The target is a thioredoxin domain-containing protein with this sequence: MKFIKWALLFLALPFAAASQEDTSTLTKIGDQVPQFTFELEKGKTVNIADYKGKLILINLFATWCPPCNTELPLVQKQIWEKHQSNSNFAFFVFGREEGWEKLDPFKIQKGFTFPILPDLNRGIFSKFATQSIPRNIIVDESGKIIYQSIGFMAEEFAAMVKLIDTHLEKSQKAK

The starting design is a 70-residue helical minibinder: MEEVERLLERLMNGEELSPEEMHKVKAFYEAIANGKMTPEERRFYISYSGDQEKRMHAAMEEGLARLAAQ

The site combines a nonpolar patch (target W64, P66 and P67), a loop that offers hydrogen bonds (target Q131 to I133) with the positive R96 nearby, and a mostly hydrophobic stretch from target I150 to A154, followed by the acidic E156. The starting binder meets it with helices 2, 3 and 4 and the loop after helix 2.

All structures and binding outcomes here are computed, not measured. Each design is built from and compared with the parent, meaning the best design so far.

## Design 1: Y48->L

My guess from the prediction is that Y48->L weakens binding. Binder Y48, in the loop after helix 3, has no steady target contact, whereas L48 makes a backbone hydrogen bond to target Q131. That gain doesn't explain the loss, and the starting design remains the parent.

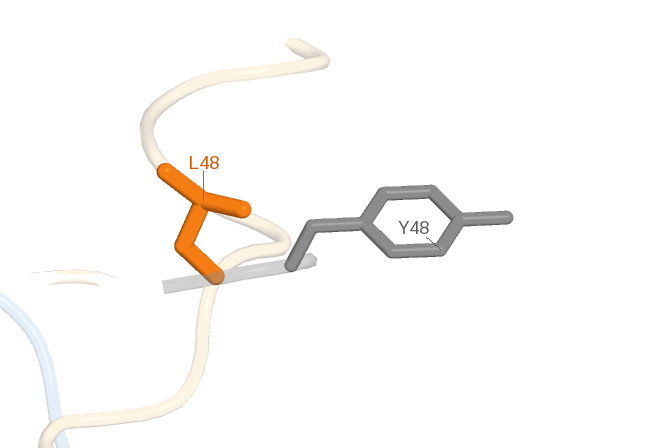
Y48->L, with the old side chain gray and the new one orange; target residues are blue in close-ups, but none is near enough to appear here. Only one of the repeated predictions is pictured each time, with dashes for its possible hydrogen bonds; the discussion ignores those that don't recur across predictions.

## Design 2: N34->F, I46->V and E61->D

The calculations indicate that N34->F, I46->V and E61->D together disfavor complex formation. On binder helix 3, the smaller V46 keeps the backbone hydrogen bond to target Q131 and the packing against I150, but rests against target S132 instead of D22. Binder position 34 in helix 2 only grazes the target either way, and position 61 in helix 4 loses a faint contact with target P66. The blame can't be assigned to any one substitution, and none is kept.

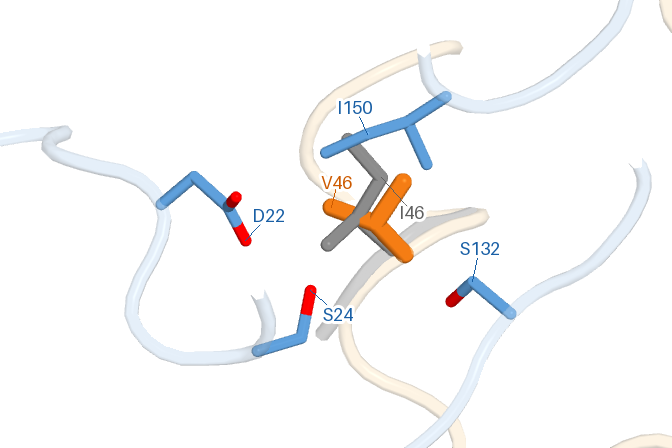
I46->V beside target D22, S24, S132 and I150.

## Design 3: H57->F

Introduced into the parent, H57->F produces a large predicted gain in binding. Binder H57, in helix 4, lies against target W64 and P66, and F57 keeps both while also reaching P67. A larger, nonpolar ring probably suits this surface of tryptophan and proline rings better than polar histidine does. Binder D51 also gains a salt bridge with target R122. This design becomes the parent.

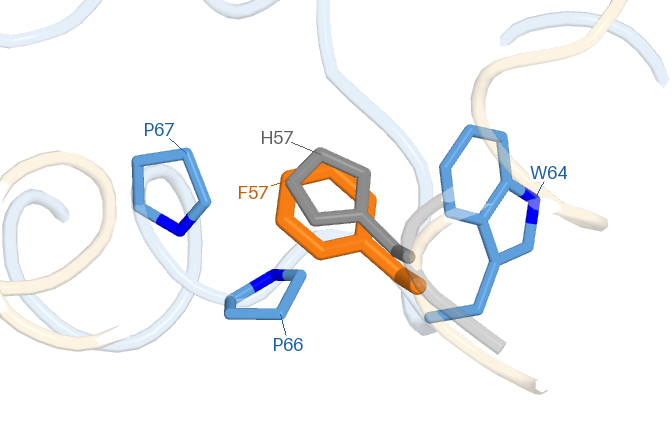
H57->F with target W64, P66 and P67.

## Design 4: R42->A

R42->A is expected to weaken binding. From binder helix 3, R42 hydrogen bonds to the backbone of target I150, lies against M153 and forms a salt bridge with E156. Alanine keeps none of these, presumably because they need both the reach and the charged tip of arginine. R42 stays.

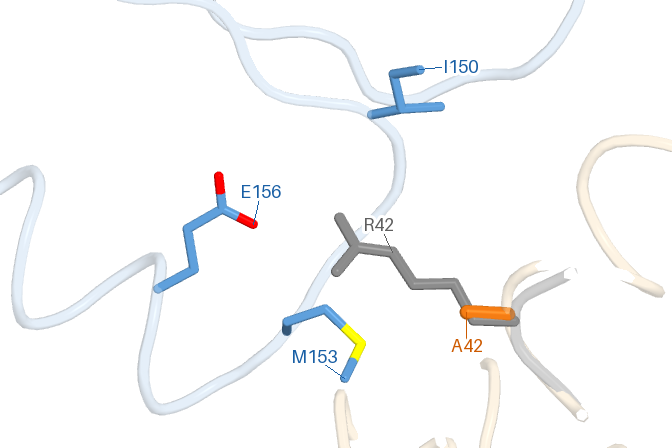
R42->A with target I150, M153 and E156.

## Design 5: I46->V, K54->E and E61->I

The modeling suggests that I46->V, K54->E and E61->I together loosen binding greatly. In the parent, binder I46 contacts target Q131, S132 and I150, while on helix 4, K54 leans on target W64 and E61 grazes target P66. The variant can't be placed reliably, so there are no new contacts to interpret. I46->V has now appeared in two losing designs, but never alone, so it is only a suspect. All three are dropped.

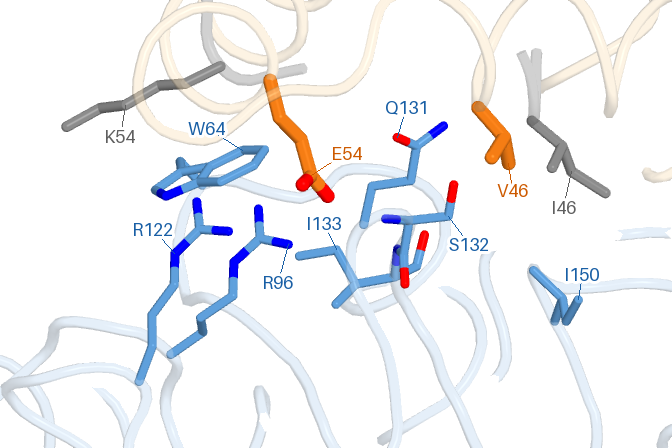
I46->V and K54->E, with the variant laid onto the parent's pose, near target W64, R96, Q131, S132 and I150.

## Design 6: D51->N

In the prediction, D51->N seems to make little difference. Binder D51, in helix 4, forms a salt bridge with target R122, while the neutral N51 only brushes that arginine. The bridge therefore looks dispensable, which suggests that design 3 owes its gain mainly to the packing of F57. The parent is unchanged.

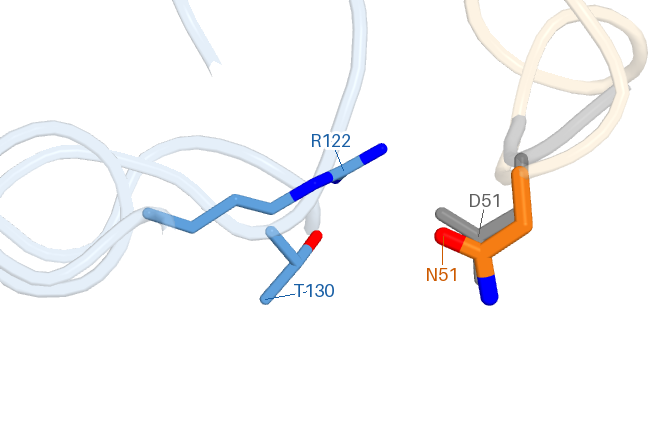
D51->N near target R122 and T130.

## Design 7: S47->A

Going by the model, my guess is that S47->A leaves binding about the same. Either residue, at the end of binder helix 3, just skims target Q131, so the hydroxyl apparently adds little. The bridge from binder D51 to target R122 disappears again without evident cost. S47 is retained.

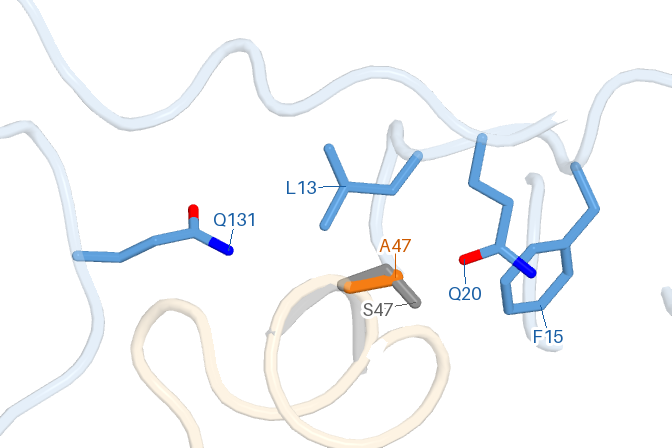
S47->A, with the old binder laid onto the new pose, near target L13, F15, Q20 and Q131.

## Design 8: K54->F

The calculations indicate that K54->F is roughly neutral toward complex formation. Both binder side chains rest against target W64. Phenylalanine removes a positive charge close to target K102, and binder Y48 gains a backbone hydrogen bond to target Q131, yet neither brings a net benefit. The hydrocarbon part of lysine may already cover the tryptophan well enough, and K54 stays.

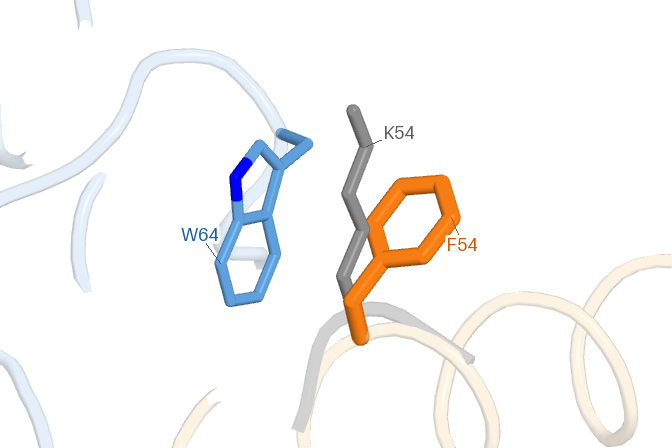
K54->F next to target W64.

## Design 9: G35->E

Placed in the parent, G35->E produces a large predicted loss in binding. Binder G35, in the loop after helix 2, makes a backbone-to-backbone hydrogen bond with target A154, and the variant has no trustworthy bound position. Glycine allows close approach and unusual backbone angles, so glutamate may crowd the target or distort the loop. G35 is kept.

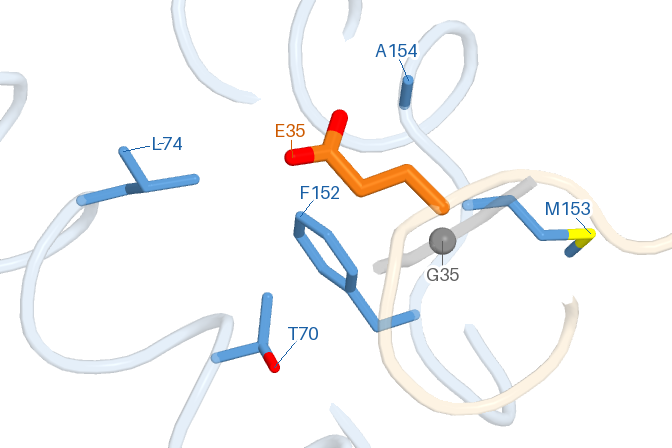
G35->E among target T70, L74, F152, M153 and A154.

## Design 10: F28->L

F28->L is expected to improve binding. Neither residue at this position in binder helix 2 has a steady target contact, and binder E53 actually loses its hydrogen bond to the backbone of target S132. The contacts don't account for the gain, though a change in the binder's internal packing is possible. L28 joins F57 in the new parent.

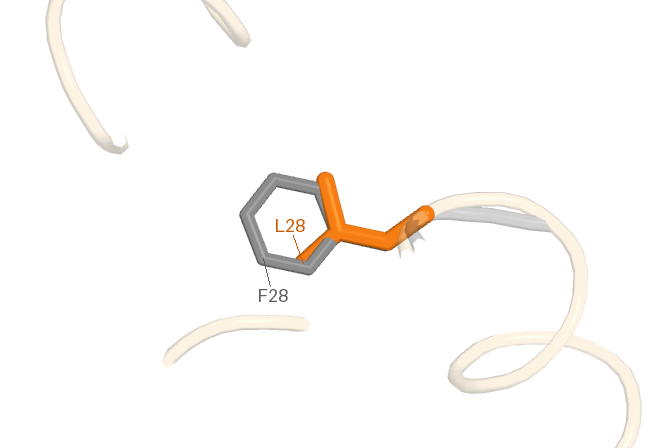
F28->L, with no target residue close enough to draw.

## Design 11: R42->M, S47->R and G50->Q

The modeled complex suggests that R42->M, S47->R and G50->Q together make binding much looser. The binder sits differently, and none of the new residues holds a target contact. Its links from R42 to target I150, M153 and E156 vanish, as do the light contacts of binder S47 with target Q131 and of G50, in helix 4, with target R96 and Q131. Design 4 makes the loss of R42 a likely contributor, though the other two may add to it. The set is discarded.

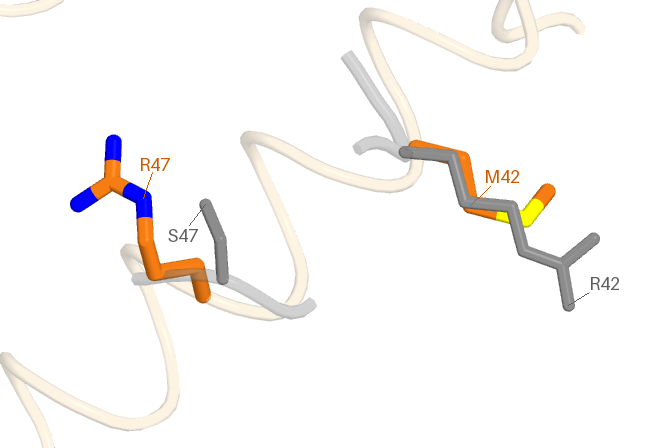
R42->M and S47->R, with the old binder laid onto the new pose and no target residue near enough to show.

## Design 12: Y48->L, G50->D and E53->A

The combination of Y48->L, G50->D and E53->A seems to help predicted binding. Where binder G50 only grazes the target, D50 fits against target R96 and Q131, forms salt bridges with R96 and R122, and hydrogen bonds to the S132 backbone. One turn along helix 4, binder E53 gives up its own bridge to target R96 and its packing against W64 and S132, leaving A53 in faint contact with W64. In effect, the negative charge moves to where it can reach both arginines.

Binder L48 adds a backbone hydrogen bond to target Q131, binder R43 now meets target Q20, and binder K54 is no longer close to target K102. D50 is a tempting explanation, since Y48->L alone fares worse in design 1, but no variant isolates it. All three substitutions pass into the new parent.

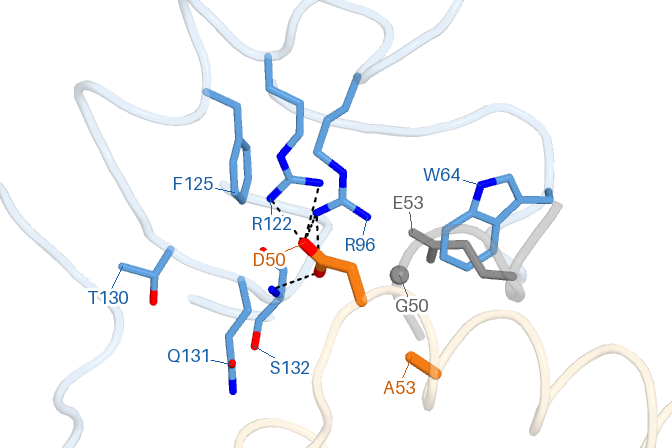
G50->D and E53->A with target W64, R96, R122, Q131 and S132.

## Design 13: D51->E

My reading of the prediction is that D51->E leaves binding essentially unchanged. In this parent, binder D51 has no steady target partner, and the longer glutamate finds none either. The contact between binder R43 and target Q20 is lost, so it probably matters little. D51 stays.

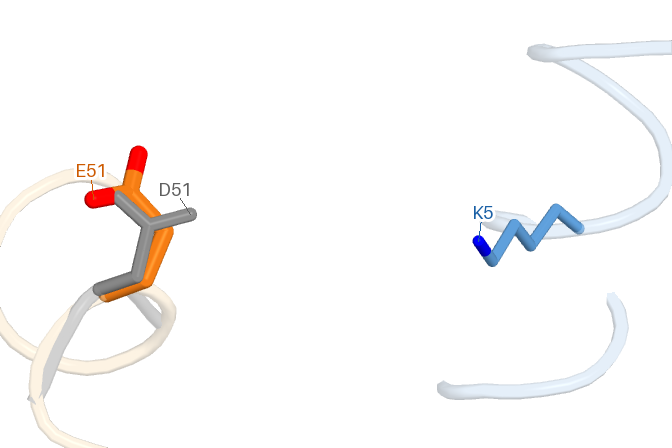
D51->E with target K5.

## Design 14: E5->K

By the calculations, E5->K is about neutral toward complex formation. Binder E5, in helix 1, lies against target F10, and lysine loses that contact. Since even a charge reversal is tolerated, this spot looks peripheral. The substitution isn't carried forward.

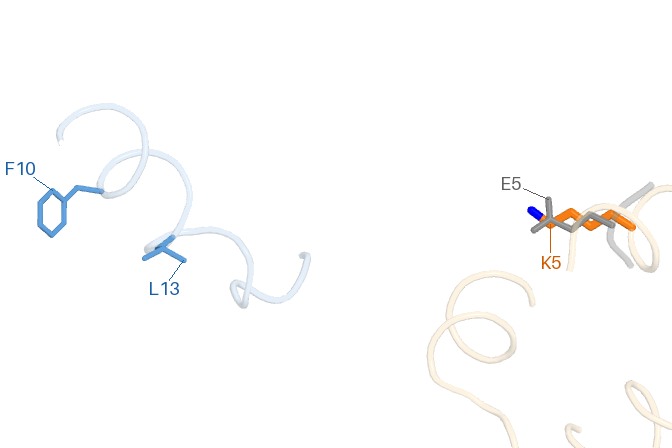
E5->K near target F10 and L13.

## Design 15: D51->T

Introduced into the parent, D51->T produces no clear change in computed binding. Neither side chain engages the target steadily. With asparagine, glutamate and threonine all tolerated, binder position 51 appears to need neither a charge nor a particular length. The parent stands.

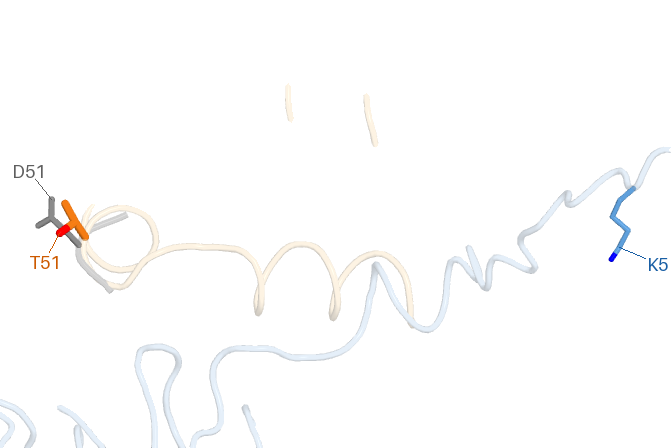
D51->T with target K5.

## Design 16: Y29->F

Y29->F is expected to leave binding much as it is. Both rings sit against target P66 from binder helix 2, which suggests that the ring makes the contact and the hydroxyl is optional. Y29 remains.

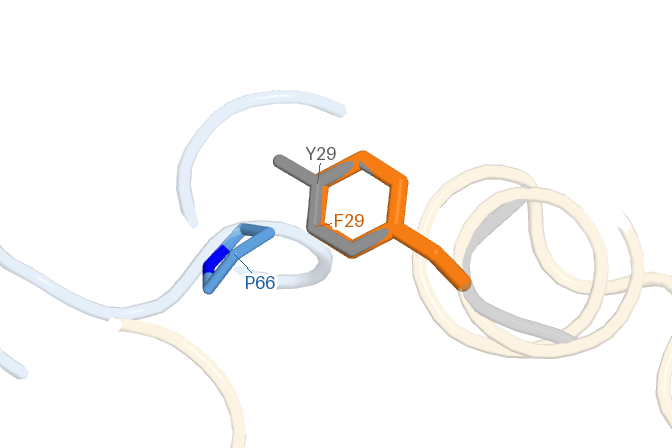
Y29->F beside target P66.

## Design 17: A53->Y

The modeled complex suggests that A53->Y loosens binding sharply relative to the parent. Binder A53 only brushes target W64, while Y53 presses against W64 and S132 and hydrogen bonds to S132. However, binder F57 loses its contact with target W64. The bulky tyrosine may be displacing a more valuable interaction than those it adds, and it is not kept.

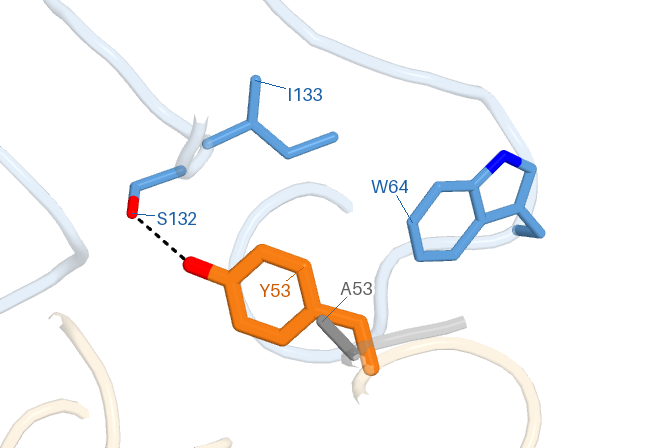
A53->Y with target W64, S132 and I133.

## The final design and what the target wants

Design 12 is the best overall, and is predicted to bind far better than the start, with a confidently modeled interface. It carries F28->L, Y48->L, G50->D, E53->A and H57->F.

Its sequence is: MEEVERLLERLMNGEELSPEEMHKVKALYEAIANGKMTPEERRFYISLSDDQAKRMFAAMEEGLARLAAQ

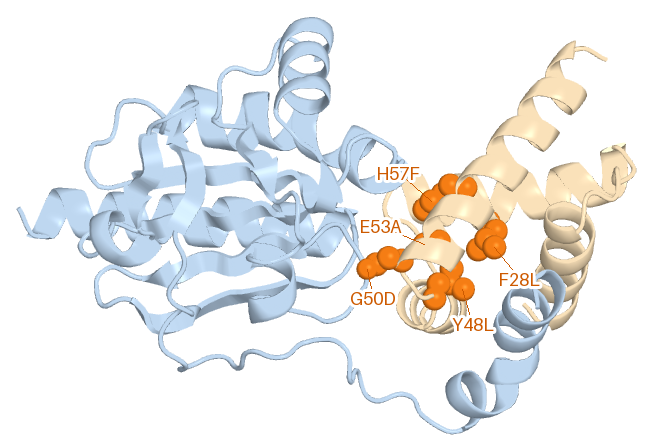
The whole final complex, with the target pale blue, the binder pale orange and the side chains that differ from the start as orange spheres.

The predictions favor nonpolar cover for target W64, P66 and P67, above all from phenylalanine at binder position 57, alongside I32 and either tyrosine or phenylalanine at 29. Along target I150 to E156, they favor glycine at binder position 35 for a close backbone approach and arginine at 42 for its reach, charge and hydrogen bonding. Facing target R96, R122 and the Q131 loop, they favor aspartate at binder position 50 with a small alanine at 53 and leucine at 48, taken as a set. Binder L28 is also favored, for reasons the contacts don't reveal.

On the binder, they argue against glutamate at 35, removing R42, or a bulky ring at 53 that may compete with F57. Keeping I46 is prudent, although valine is tested there only in combinations. Positions 5, 47 and 51 tolerate the single substitutions tried, as does 54 with phenylalanine, but none of these offers a predicted gain.